Researcher: How does a nanobody grip a site that mixes exposed backbone, hydrophobic side chains and acidic groups? The target is a DUF4176 domain-containing protein from Lachnospiraceae.

Target sequence: MNDNYLKLGSVFMQKTPNTMPLMVVGYLPVHPDTEEMYDYLVVLYPQGWISENSLLMIDHEEVGEVLFGGYFDEKTDEVMSKIQALE

Starting nanobody: QVQLVESGGGLVQAGGSLRLSCAASGFTSSIVGVYWYRQAPGKEREWVAAIYLMVDETRYADSVKGRFTISRDNAKNTVYLQMNSLKPEDTAVYYCNVQDTGNSYKLGEYWGQGTQVTVSA

Here is the predicted structure of the unmutated complex.
């Protein structure tokens, strides 16, 4: 039922099962070379950002199984509303 | 050019062993994981085993735990799947999948061509 973006700190796998998990660390990144905007900035889980090659940009349709939904409260709802308004 | 070459498949009697290889070449970025999947005729592809290279962790599907072992040879960029105590139910085409950090904020994902494993009763 919930169509909202994944929360910060959410951990998920892409569509291919049991591949390396990813963790949400940001929203609406713009690729510096192609200028394409994506839904999420993510890092590899569990290692996080070790190097610049650890940062990835993905769209919501690439999300497969969600392992952890991240922390949320009223502040989260406010940010999600602003993100959806920018689309 | 990135290449994945699977080998080691064949015909074996139940209770026997095979060792599959997934040899990777042409990668200019770090490989973060290597995964084995299998697909029997008329069934969906299923996960078999994984090695997560950055954290040096292995995991296995319940159906193969204790019988299959995934290992690696970093010098050759090769991952092995040692399959012992094979059963007719293990008959399938086995595929390796390799992910690397890629370039430009994307994981690369590469599939091998598959190698047939046939286990006769």
């Amino acid at each position: 039922m919930n169509d909202n973006y994944l929360k910060l700190g959410s951990v998920f796998m892409q569509k291919t099962p049991n591949t390396m998990p990813l963790m949400v660390v940001g929203y609406l990144p713009v690729h510096p070379d192609t200028e394409e905007m994506y839904d999420y900035l993510v890092v590899l889980y569990p290692q996080g950002w070790i190097s610049e090659n650890s940062l990835l940009m993905i769209d919501h349709e690439e999300v497969g199984e969600v392992l952890f939904g991240g922390y949320f409260d009223e502040k989260t709802d406010e940010v999600m509303s602003k993100i959806q308004a920018l689309e | 050019q990135v290449q994945l070459v699977e080998s080691g498949g064949g015909l074996v009697q139940a209770g026997g062993s095979l060792r599959l290889s997934c040899a990777a070449s042409g990668f200019t970025s770090s490989i973060v994981g290597v995964y084995w999947y299998r697909q029997a005729p008329g069934k969906e592809r299923e996960w078999v085993a994984a090695i997560y290279l950055m954290v040096d962790e292995t995991r296995y599907a319940d159906s193969v735990k204790g019988r299959f072992t995934i290992s690696r040879d970093n010098a050759k960029n090769t991952v092995y799947l040692q399959m012992n105590s094979l059963k007719p139910e293990d008959t399938a085409v086995y595929y390796c999948n390799v992910q690397d950090t890629g370039n430009s904020y994307k994981l690369g994902e590469y599939w091998g061509q598959g190698t047939q494993v046939t286990v006769s009763a």

Modeller: It has to replace the water it displaces with suitable polar partners while fitting the greasy patches. All structures and outcomes here are model predictions, and experiments might disagree. Numbering is sequential along each chain.

Researcher: Each trial alters the reference, our best design so far. I only have budget for improved binding. Does Q99E, in CDR3, qualify?

Modeller: It doesn't; predicted binding falls sharply. The binder's Q99 rests against target T19, and with glutamate no reliable pose emerges. The contacts don't explain why.

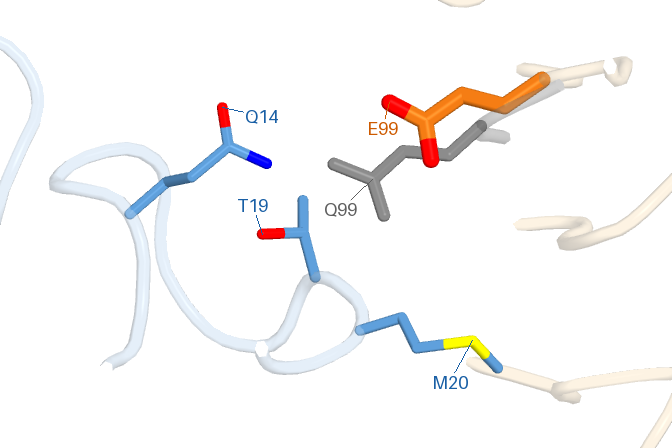
Q99E near target Q14, T19 and M20, with the old side chain gray, the new one orange and target residues blue. In every panel, a dashed line is a polar contact in that particular model; only those that persist from model to model count as bonds in the text.

Researcher: Does Y52F, in CDR2, make a weaker binder?

Modeller: Yes, far weaker in the prediction, with no dependable pose. The tyrosine lies against target M20 and hydrogen-bonds to the target's N18 backbone. Phenylalanine keeps the ring but lacks the hydroxyl, so that bond probably matters.

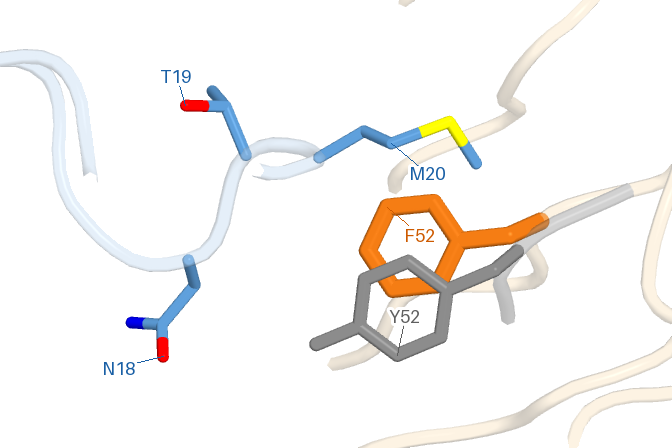
Y52F with target N18, T19 and M20.

Researcher: Claim: Y52F/S104R/E109D and the reference bind about equally. True or false?

Modeller: False; the variant is predicted to bind worse. In CDR3, R104 trades serine's side-chain hydrogen bond to target H31 for a salt bridge with target D33, while the shorter D109 loses target T16. F52 lacks the bond to target N18, and the binder's Y35 loses its bond to the target's M20 backbone. No single replacement can take the blame.

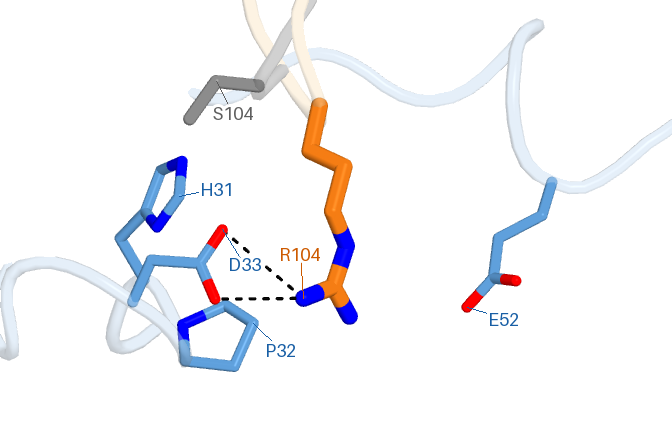
S104R with target H31, P32, D33 and E52.

Researcher: How does L107F, in CDR3, affect recognition?

Modeller: Predicted recognition suffers badly, and no convincing pose remains. The leucine nestles against target L44 and L56, where a larger, rigid ring may not fit.

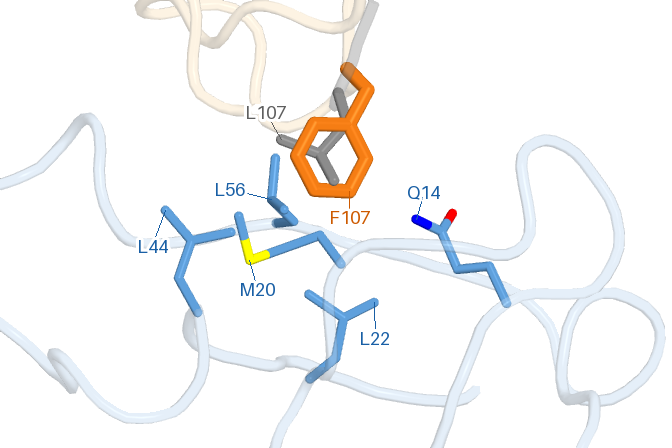
L107F with target L22, L44 and L56.

Researcher: Does M54F, in CDR2, give a better or a worse binder?

Modeller: Neither; predicted binding stays comparable. The ring keeps methionine's contact with target Q47 and also reaches target I50, but the reference stays unchanged.

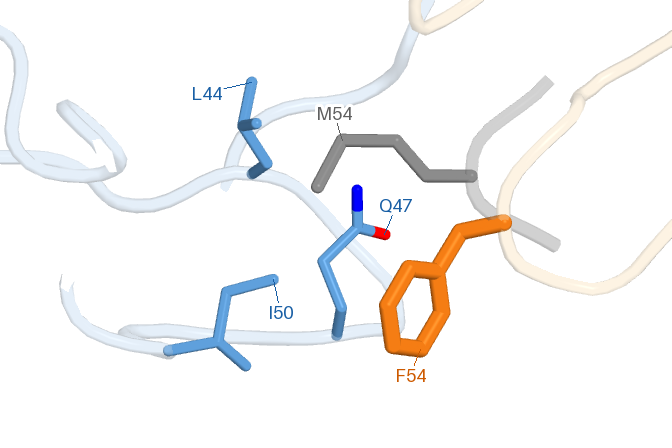
M54F with target L44, Q47 and I50.

Researcher: Does Y35F/A50L/Y105K earn a place in my budget?

Modeller: It doesn't; predicted binding drops steeply, with no reliable pose. In CDR1, position 35 loses the hydroxyl that bonds to the target's M20 backbone. CDR2's A50, which grazes target N18, gains bulk. In CDR3, a charge replaces the ring lying across target H31, P32, L55, L56 and M57. Any of these could contribute.

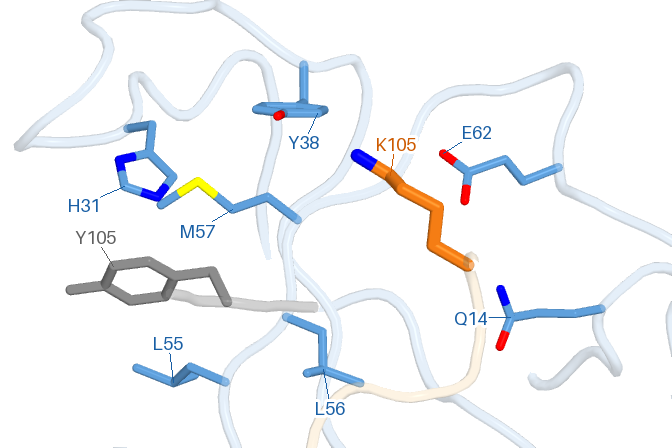
Y105K, laid onto the earlier design's pose, with target H31, L55, L56 and M57.

Researcher: Does Y35L weaken the binder?

Modeller: Yes, it is predicted to be weaker. Tyrosine contacts target T19 and bonds to the target's M20 backbone, whereas leucine only brushes target N18. The binder's Y37 and Y52 also lose their original backbone partners, though Y52 finds another. Y35 seems to help seat this target loop.

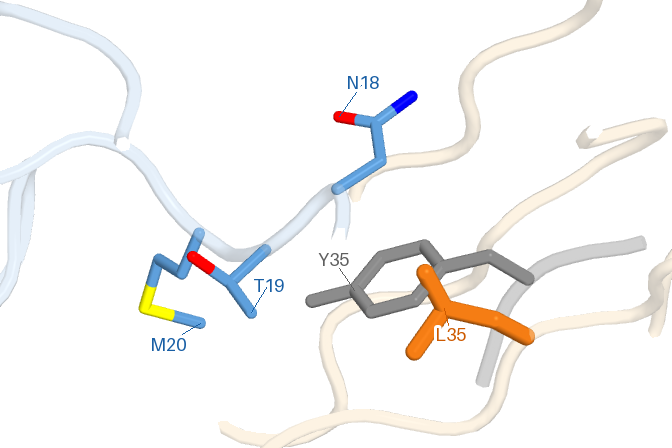
Y35L with target N18, T19 and M20.

Researcher: Claim: G102Q, in CDR3, binds about as well as the reference. True or false?

Modeller: True, about equally in the model. Neither residue holds a steady target contact. The binder's K106 loses its bonds to target M57 and E62 without an evident cost, and we keep glycine.

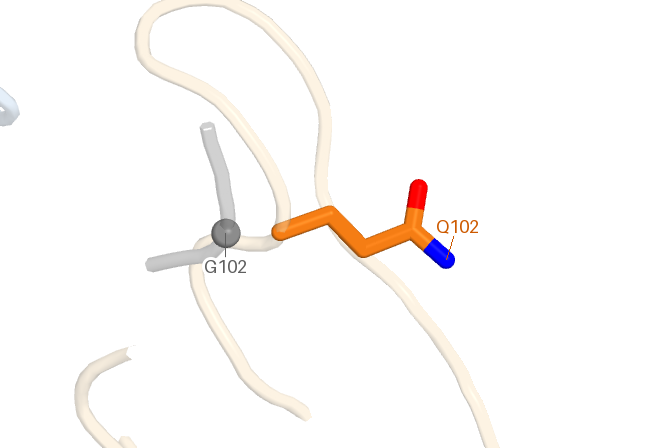
G102Q, with no target residue close enough to be drawn.

Researcher: What does V32G, in CDR1, do to recognition?

Modeller: Predicted recognition suffers greatly, leaving no trustworthy pose. Valine only skims target M20 and L44, which hardly explains the loss. Perhaps glycine loosens the binder's loop.

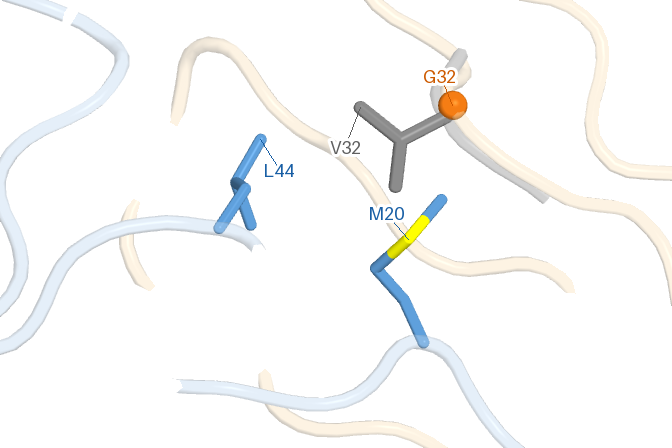
V32G, laid onto the earlier design's pose, with target M20 and L44.

Researcher: Is N97L/S104R, both in CDR3, better or worse?

Modeller: A better predicted binder, and the new reference. R104 keeps the backbone hydrogen bond to target H31 and adds salt bridges to target D33 and E52. L97 lightly touches target T16, as asparagine did, and now T19. Charge pairing is a plausible reason, but neither replacement is tested alone.

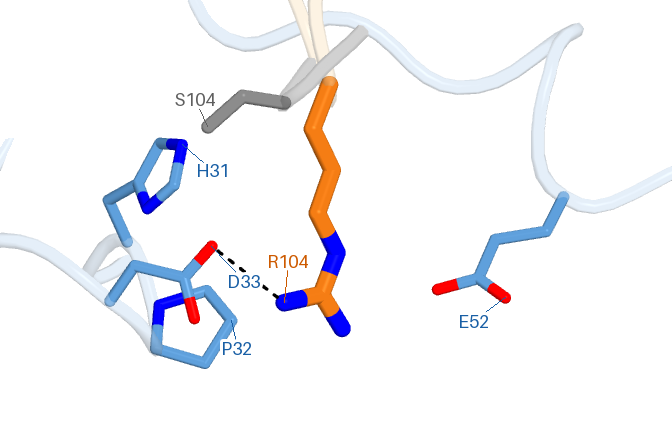
S104R with target H31, P32, D33 and E52.

Researcher: Would Y35Q/R104I qualify for my budget?

Modeller: No; predicted binding plunges, and no dependable pose appears. Glutamine removes the ring against target N18 and T19, and isoleucine cannot pair with target D33 or E52. Two separate footholds change together, so their costs can't be separated.

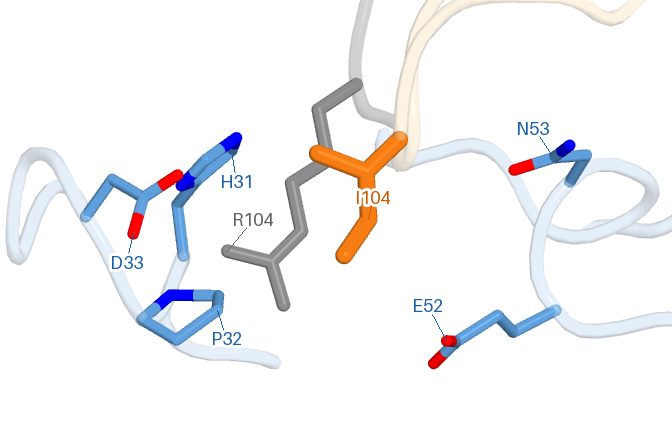
R104I with target H31, D33, E52 and N53.

Researcher: Is Y105L/E109H a weaker binder?

Modeller: Yes, weaker by prediction. L105 retains the packing and the backbone pairing with target M57, but lacks the hydrogen bond that this reference's tyrosine makes to target E52. The binder's R104 and K106 lose salt bridges to target E52 and E62, respectively. H109, like the glutamate, only grazes the target. The thinner polar network may be responsible.

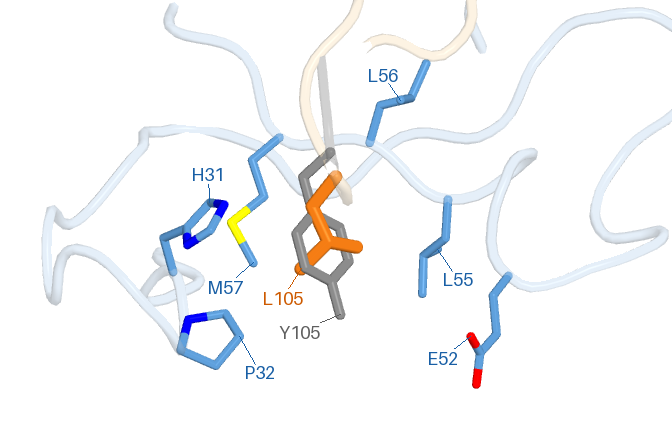
Y105L with target H31, P32, E52, L55 and M57.

Researcher: Claim: Y105G/L107M matches the reference. True or false?

Modeller: False; modelled binding is worse. G105 still pairs with the target's M57 backbone, but the ring's packing and its bond to target E52 vanish, as does the binder's R104 bridge to that acid. M107 keeps target L56 and loses L44. Backbone pairing apparently cannot make up for these losses.

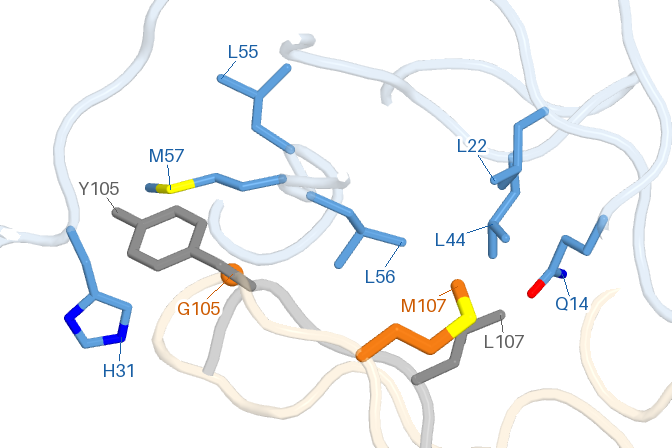
Y105G/L107M with target H31, L44, L55, L56 and M57.

Researcher: How does Y35D/Y52F/Y105F affect recognition?

Modeller: It suffers severely in the prediction. All three hydroxyls go, along with their bonds to the target's M20 and N18 backbone and E52 side chain. F52 and F105 still make nonpolar contacts, but D35 scarcely touches the target, and the binder's Y37 lets go of target T16 and P17.

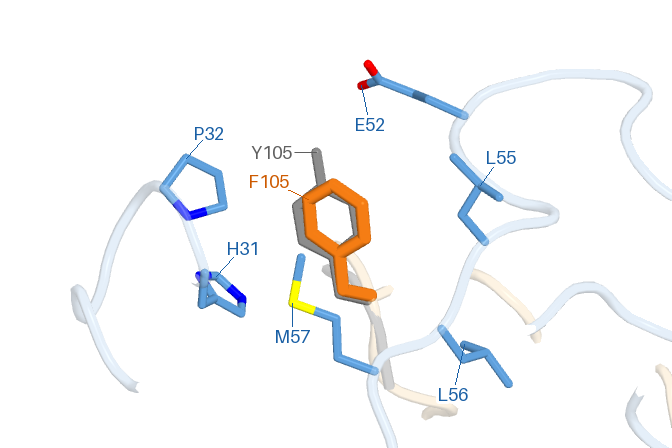
Y105F with target H31, P32, E52, L55 and M57.

Researcher: Does K106R, in CDR3, make it better or worse?

Modeller: Better, as predicted binding goes, and it becomes the reference. Arginine preserves lysine's hydrogen bond to the target's M57 backbone and salt bridge with target E62, and adds packing against target Y38. Its broad, flat guanidinium group probably suits a spot offering both an acid and a ring.

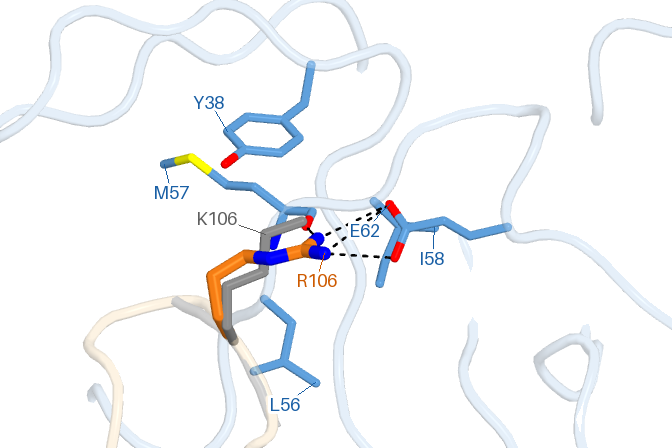
K106R with target Y38, M57 and E62.

Researcher: Does S29D/M54F/Q99E qualify for my budget?

Modeller: It qualifies; predicted binding goes up, and all three carry forward. Position 29, in CDR1, has no steady target contact either way. F54 packs against target Q47 and I50, where methionine only grazes Q47 in this reference. E99 stays against target T19 and gains a hydrogen bond to the target's M20 backbone. On the starting design, M54F alone is neutral and Q99E very harmful, so context evidently matters, though the contacts don't show why.

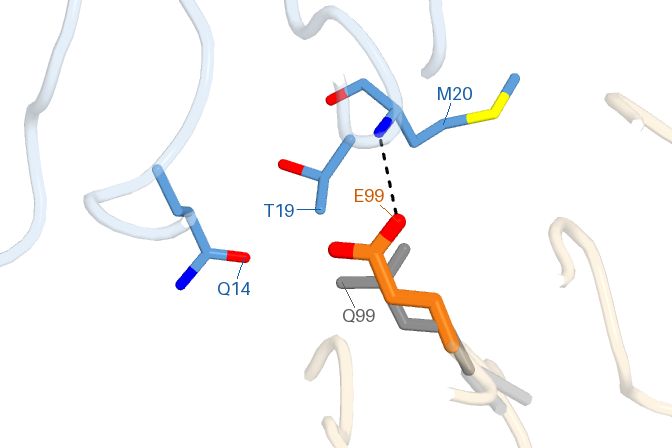
Q99E with target Q14, T19 and M20.

Researcher: Which design is best overall?

Modeller: The one carrying S29D/M54F/N97L/Q99E/S104R/K106R, with a confidently modelled interface and far better predicted binding than the start.

Final sequence: QVQLVESGGGLVQAGGSLRLSCAASGFTDSIVGVYWYRQAPGKEREWVAAIYLFVDETRYADSVKGRFTISRDNAKNTVYLQMNSLKPEDTAVYYCLVEDTGNRYRLGEYWGQGTQVTVSA

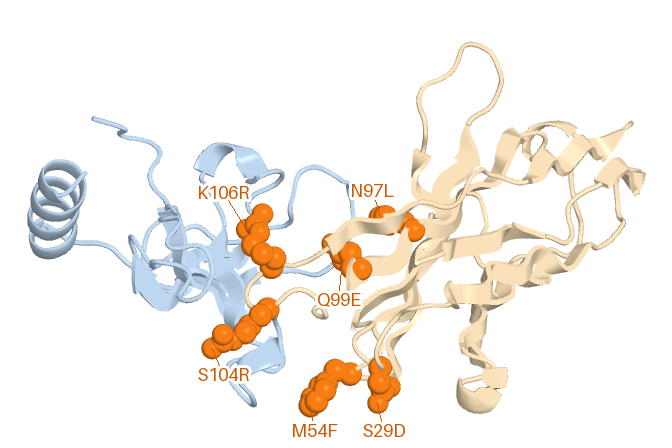
The final complex, with the target pale blue, the binder pale orange and side chains that differ from the start as orange spheres.

Researcher: So what does this target want from a binder?

Modeller: The predictions favor tyrosines at binder positions 35 and 52, bonding to the backbone of the target's T16 to M20 loop. Framework Y37, W47 and W111 also line that loop, though they go untested. In CDR3, they favor arginine at 104 facing target D33 and E52, tyrosine at 105 for packing plus a hydroxyl, arginine at 106 between target Y38 and E62, and leucine at 107 against target L56. F54 and E99 are favored only in combination with other replacements. Avoid stripping the tyrosine hydroxyls, putting phenylalanine at 107, or cutting the binder's V32 down to glycine.